Edits to a minibinder against 7,8-dihydroneopterin aldolase

The target was 7,8-dihydroneopterin aldolase from Cellvibrionales: MSLDRVHIEGLRTRAVIGCCGWERLVKQPLVFDIELFGDFSRAASTDDVTHALDYAAISSSVKTFVEASSFQLLEALIEAVARQLLDIAAVEKVNLRIRKPYAVADASVGISIERTRQ

Starting minibinder: MSEYTEKLLREAERKGIRGDREEYEFLLEKFEEEFLKFKRRARPILEKSDDPEAREELIEMLEEAKEKFKELKEELERKFRRRRGRGGRRR

Here is the predicted structure of the unmutated complex.
Amino acid sequence: MSLDRVHIEGLRTRAVIGCCGWERLVKQPLVFDIELFGDFSRAASTDDVTHALDYAAISSSVKTFVEASSFQLLEALIEAVARQLLDIAAVEKVNLRIRKPYAVADASVGISIERTRQ
Amino acid sequence: MSEYTEKLLREAERKGIRGDREEYEFLLEKFEEEFLKFKRRARPILEKSDDPEAREELIEMLEEAKEKFKELKEELERKFRRRRGRGGRRR
Repeated sequence: MSLDRVHIEGLRTRAVIGCCGWERLVKQPLVFDIELFGDFSRAASTDDVTHALDYAAISSSVKTFVEASSFQLLEALIEAVARQLLDIAAVEKVNLRIRKPYAVADASVGISIERTRQ
Repeated sequence: MSEYTEKLLREAERKGIRGDREEYEFLLEKFEEEFLKFKRRARPILEKSDDPEAREELIEMLEEAKEKFKELKEELERKFRRRRGRGGRRR
């Protein structure tokens, strides 16, 4: 049985990321696509904002964390973000995608993961 | 001190480079090398981008890197001139 999901798409951040020397000196754009899975039927039936995921606060929290980070690997960064999101009680599963738009000239390079609360 | 600078100082130590001046010169050469690599990588991306926001972001990255490399180079040159100066003369 599939869960409902909340989308946060195209979340733009700037962070130190990568192994190269110049990458340690400057913040690079990173674009996140986030899907937060859970049971949102209560919010739907009550029309009460206190029963819904606060996607604005979640987006702000992710942006703050990412922009303060200095991971070398996208793999490490995306895992840290997944753990932060799964600490939210209503979130049972996350799909995450990071794009590093300037990694290569002719392509969008990125990583995607799916993680479920244990 | 930045994580990158610490990495370069460890590399200098492994190569037997010793002395404040020699270590700073090594750092400057490595920073200039990395800035050149950055410029070579960024040029084709900037030339091929059709997205004005993406181009602006890349330009901002280039300017930030250029400024940081310039600041480091000036700091090293100032320290080198001070250590060579015999009465504070400057040119």

All structures and effects on binding were predicted by a model, and none was measured.

1. F38->I and R41->F together left predicted binding unchanged, so the starting design remained the running best. Binder I38 still rested against target W22. Binder F41 traded arginine's hydrogen bond to the target A103 backbone for nonpolar contact with target Y102 and A103. The pose also shifted, and gains and losses may have cancelled.

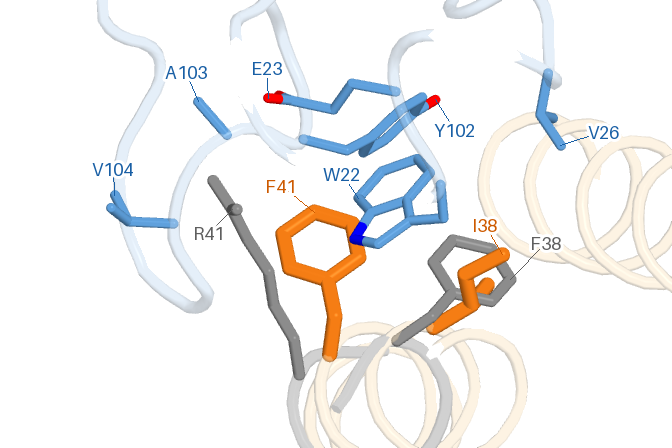
F38->I and R41->F near target W22, Y102 and A103, with old side chains gray, new ones orange and target residues blue. Each close-up shows one of several predicted models, with close polar atoms joined by dashes; the description keeps to bonds found in a majority of the models.

2. With F26->Y and P44->A, predicted binding improved, making this variant the running best. Binder position 26 had no lasting target contact either way, and binder A44 only grazed target A105. Contacts explained little. Removing a proline may have steadied the second helix, but neither edit was tested alone.

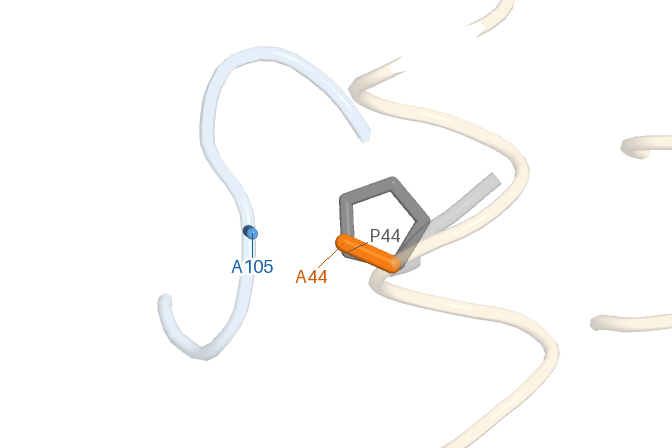
P44->A beside target A105.

3. E64->V made no difference to predicted binding and was dropped. Valine gave up the glutamate's salt bridge to target R14 and its contact with target V26. Binder E57 paired with R14 instead, perhaps compensating.

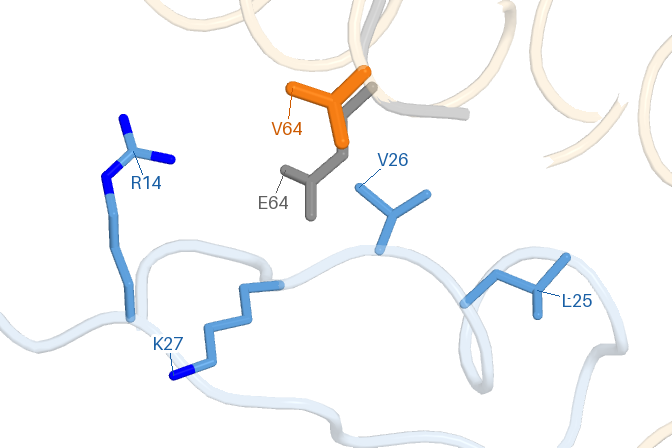
E64->V with target R14 and V26.

4. After M1->V, predicted binding was unchanged, and the running best stood. Neither residue held a steady target contact from the binder's tip. Elsewhere, binder E53 gained a salt bridge to target R12, while binder E34 lost its hydrogen bond to the target G21 backbone.

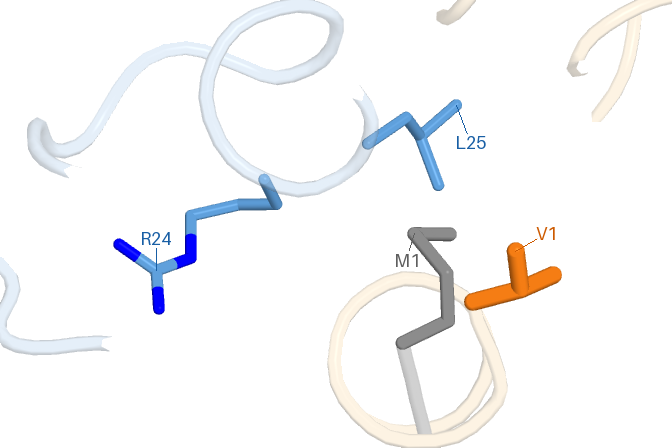
M1->V near target R24 and L25.

5. F38->L made the design more likely to bind, by the model, and was carried forward. Leucine lay against target W22, as phenylalanine had, and the smaller hydrophobic side chain may have fitted the indole ring more comfortably. Binder E53 also formed a salt bridge with target R12, while binder M61 left target Q28.

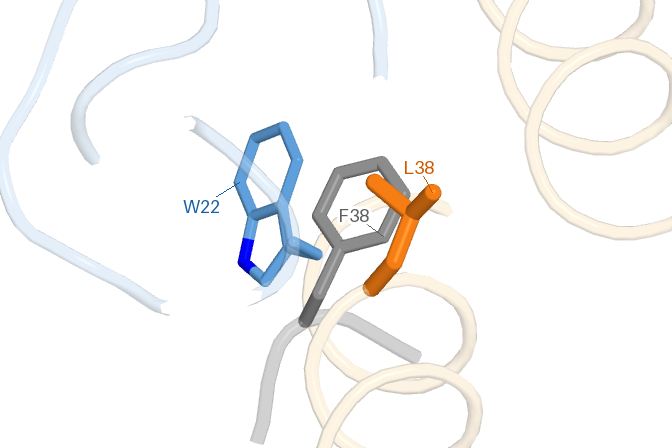
F38->L beside target W22.

6. Combining E34->F with L38->M greatly reduced predicted binding, and both were discarded. Binder E34 had hydrogen-bonded to the backbone of target G21 and W22, which a phenylalanine side chain cannot do. Both new residues touched W22, suggesting that nonpolar contact was a poor substitute for those bonds.

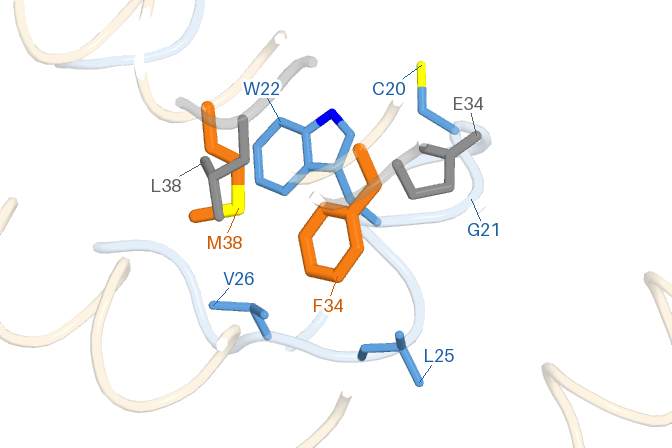
E34->F and L38->M around target G21, W22 and V26.

7. L38->M alone reduced predicted binding, so leucine stayed. Methionine kept target W22 and reached target V26, but binder M61 lost V26, binder Y4 lost target L25, and the salt bridge from binder E53 to target R12 broke. The longer, flexible side chain may have unsettled the fit. The drop was smaller than in variant 6, implying that E34->F had added a cost there.

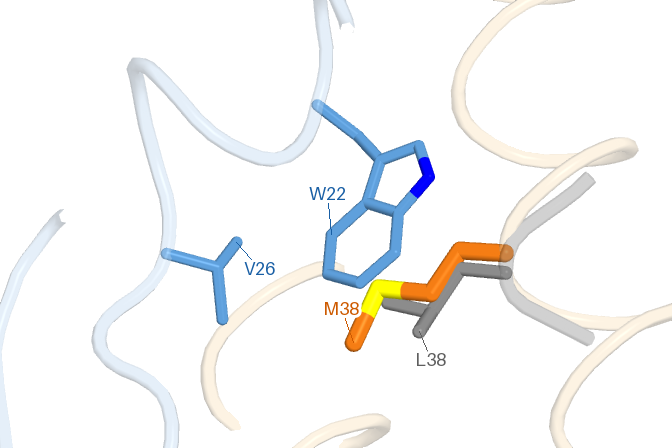
L38->M with target W22 and V26.

8. The variant with I45->Y and E57->M was far less likely to bind, by the model, and was set aside. Binder E57 had formed a salt bridge with target R12 and a hydrogen bond with target Y102; methionine kept neither. Binder Y45 retained Y102 but exchanged target A105 for P101, and binder E34 and R41 each lost a hydrogen bond to the target backbone. Lost polar pairing or tyrosine's bulk could have been responsible.

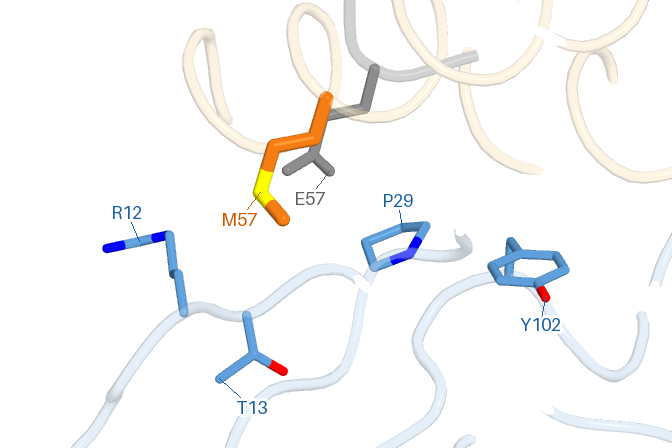
E57->M among target R12, P29 and Y102.

9. S2->H improved predicted binding and joined the running best. Serine had made no steady target contact, whereas histidine leaned on target L25. Its ring probably helped cover that hydrophobic side chain, although binder M61 lost touch with target P29.

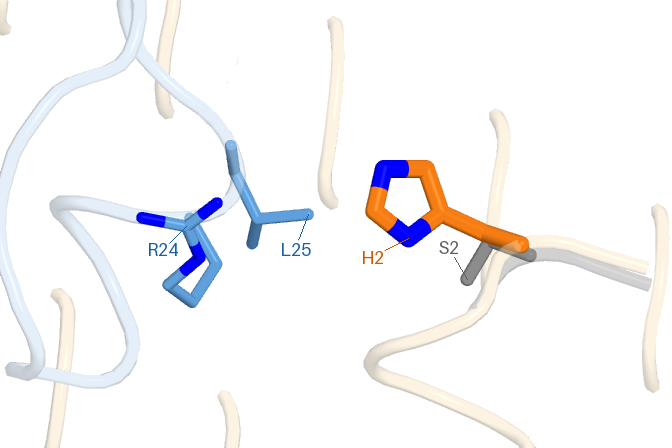
S2->H beside target R24 and L25.

10. When E34->F was paired with K48->M, predicted binding was sharply reduced, and neither was kept. Binder F34 still touched target G21 and W22, but without the backbone hydrogen bonds. Binder M48 likewise stayed against target D106, but without lysine's salt bridge. Both sites kept contact while losing polar pairing, a plausible cause of the drop.

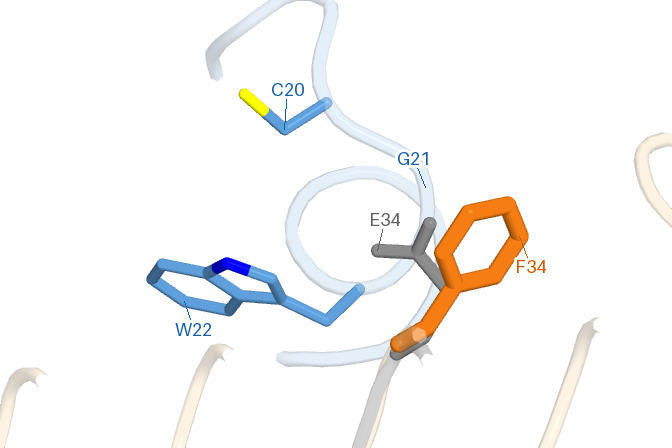
E34->F with target C20, G21 and W22.

11. R41->L and E53->R together improved predicted binding, giving a new running best. Leucine surrendered the hydrogen bond to the target A103 backbone and settled among target W22, V104 and A105, a nonpolar group that seemed to suit it. Binder position 53 went from brushing target Y102 to lying against target R12, despite the like charges. The contribution of each edit could not be separated.

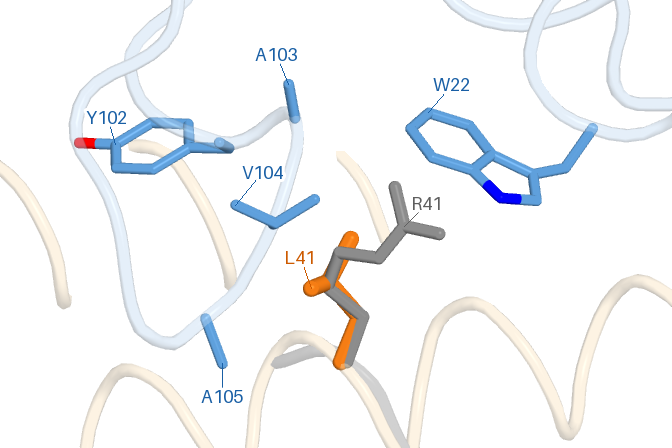
R41->L among target W22, A103, V104 and A105.

12. Predicted binding held level with Y4->F, which was not adopted. Both rings contacted target G21 and L25, so the tyrosine hydroxyl appeared to contribute little.

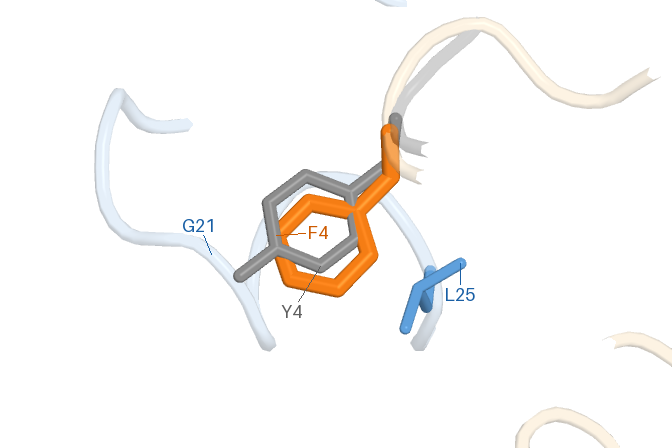
Y4->F beside target G21 and L25.

13. K37->P left the design much less likely to bind, by the model, and was rejected. Both residues only skimmed target W22, but binder E34 lost its contact and hydrogen bond with W22, and binder F69 lost target L25. Proline lacks a backbone amide hydrogen and probably distorted the helix one turn from E34.

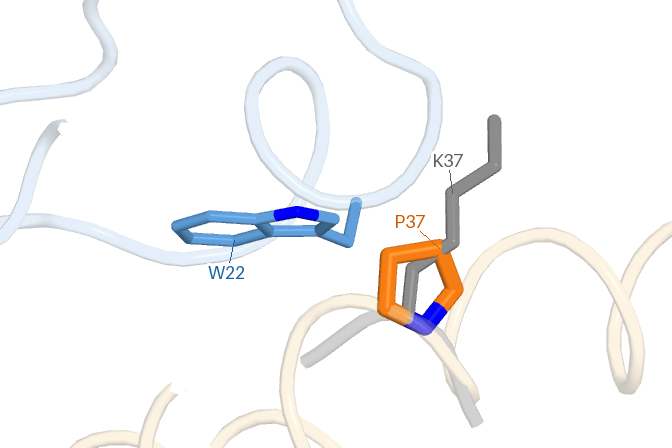
K37->P near target W22.

14. With K37->R, predicted binding was unchanged, so lysine remained. Arginine made fuller contact with target W22, while binder E34 made less. Its tolerance suggested that proline's cost had come from the backbone, with no specific need for lysine.

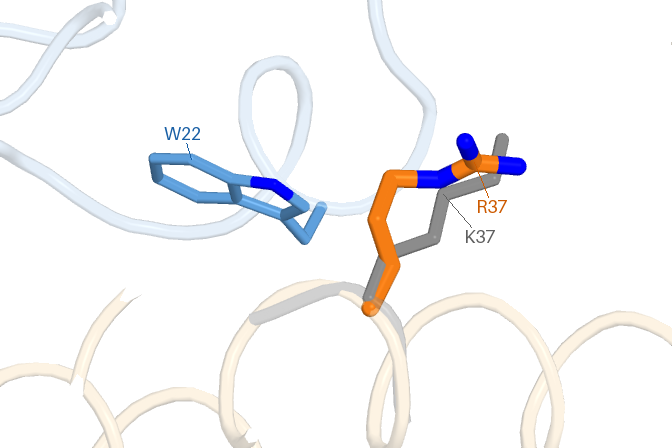
K37->R near target W22.

15. E34->M with E64->H reduced predicted binding, and the pair was dropped. Methionine touched target G21, W22 and L25 but lacked glutamate's backbone hydrogen bonds. Histidine lost the salt bridge to target R14 while keeping a hydrogen bond to the target K27 backbone. Since losing that bridge had been tolerated in variant 3, binder position 34 was the likelier cause.

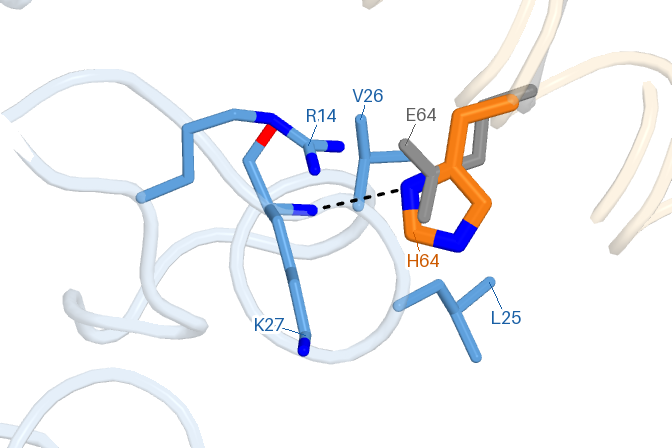
E64->H with target R14, V26 and K27.

16. Y4->L and I45->H had no net effect on predicted binding and were not retained. Leucine preserved contact with target G21 and L25. Histidine kept target Y102 and A105 and added hydrogen bonds to the backbone of target Y102 and V104. The cost of shielding a polar ring from water may have offset those bonds.

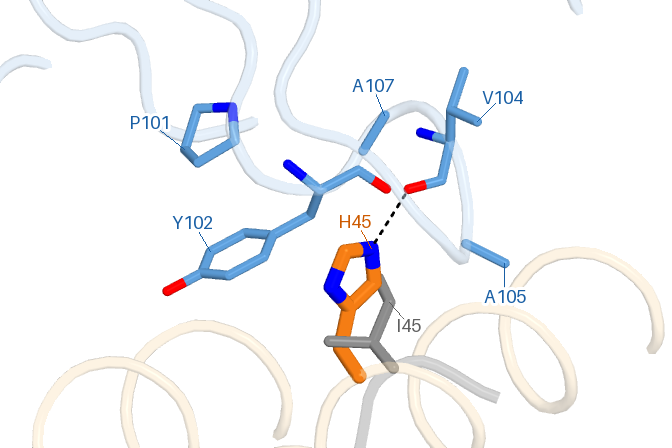
I45->H among target Y102, V104 and A105.

17. E64->K left the design about as likely to bind, by the model, and the running best stood. Lysine lost both the salt bridge to target R14 and the hydrogen bond to target K27, and merely brushed target V26. Tolerance of a charge reversal suggested that these interactions mattered little.

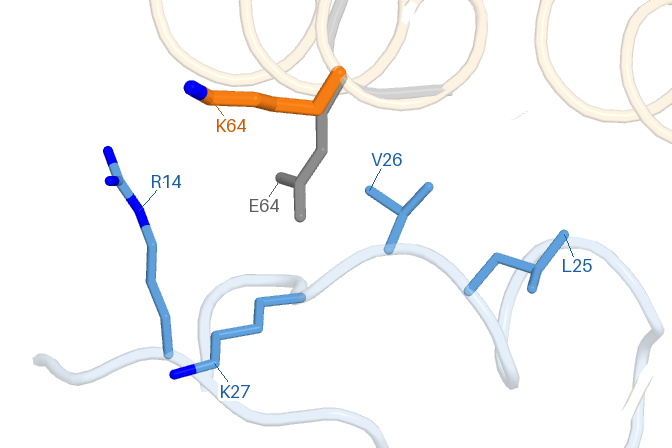
E64->K with target R14, V26 and K27.

18. For E34->R with E64->N, predicted binding was greatly reduced, and neither edit was kept. Arginine touched target G21 but lost glutamate's hydrogen bonds to G21 and W22. Asparagine made only faint contact with target R14. Given the tolerance at binder position 64, the loss of E34 again seemed the main cause.

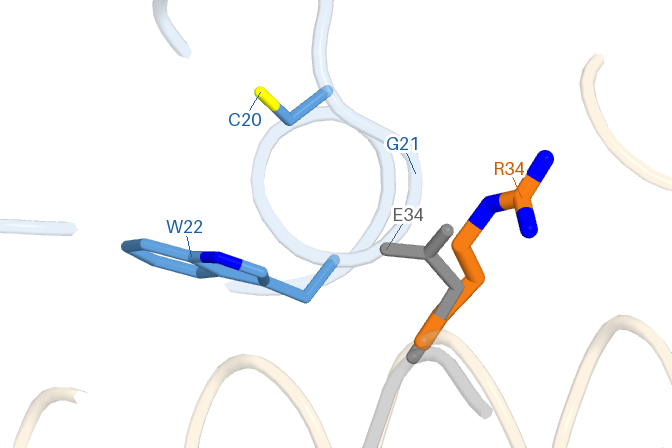
E34->R with target C20, G21 and W22.

The overall best was variant 11, carrying S2->H, F26->Y, F38->L, R41->L, P44->A and E53->R. Its predicted binding was greatly improved over the start, and the model was confident in its interface.

Final sequence: MHEYTEKLLREAERKGIRGDREEYEYLLEKFEEEFLKLKRLARAILEKSDDPRAREELIEMLEEAKEKFKELKEELERKFRRRRGRGGRRR

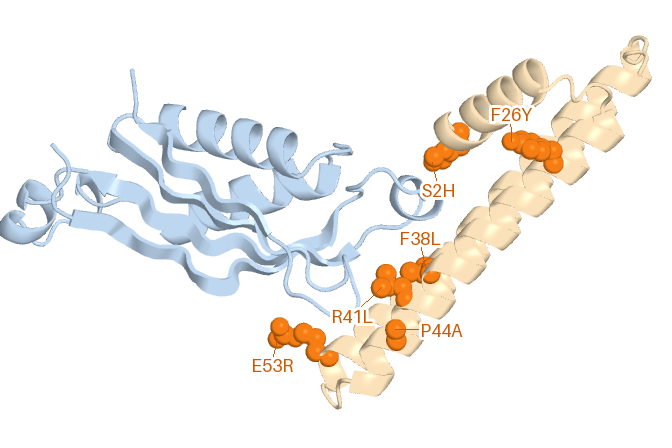
The final complex, with the target pale blue, the binder pale orange and side chains that differ from the start as orange spheres.

The predictions favored glutamate at binder position 34, hydrogen-bonded to the backbone of target G21 and W22. Every variant replacing it fared worse, although each carried a second edit. Binder E57, facing target R12 and Y102, and binder K48, facing target D106, also appeared worth keeping, on weaker evidence from paired edits.

Around these polar contacts, the predictions favored well-fitted hydrophobic packing. Against target W22, leucine at binder position 38 was preferred to phenylalanine or methionine. Binder L41, adopted together with R53, reached target W22, V104 and A105, while binder I45, L58 and M61 lined target Y102. Target L25 was covered better with histidine than serine at binder position 2, alongside binder Y4, F69 and L72. Binder positions 1, 4 and 64 tolerated change. The predictions argued against proline within the second helix, and against trading charged, hydrogen-bonding side chains at positions 34, 48 and 57 for nonpolar contact alone.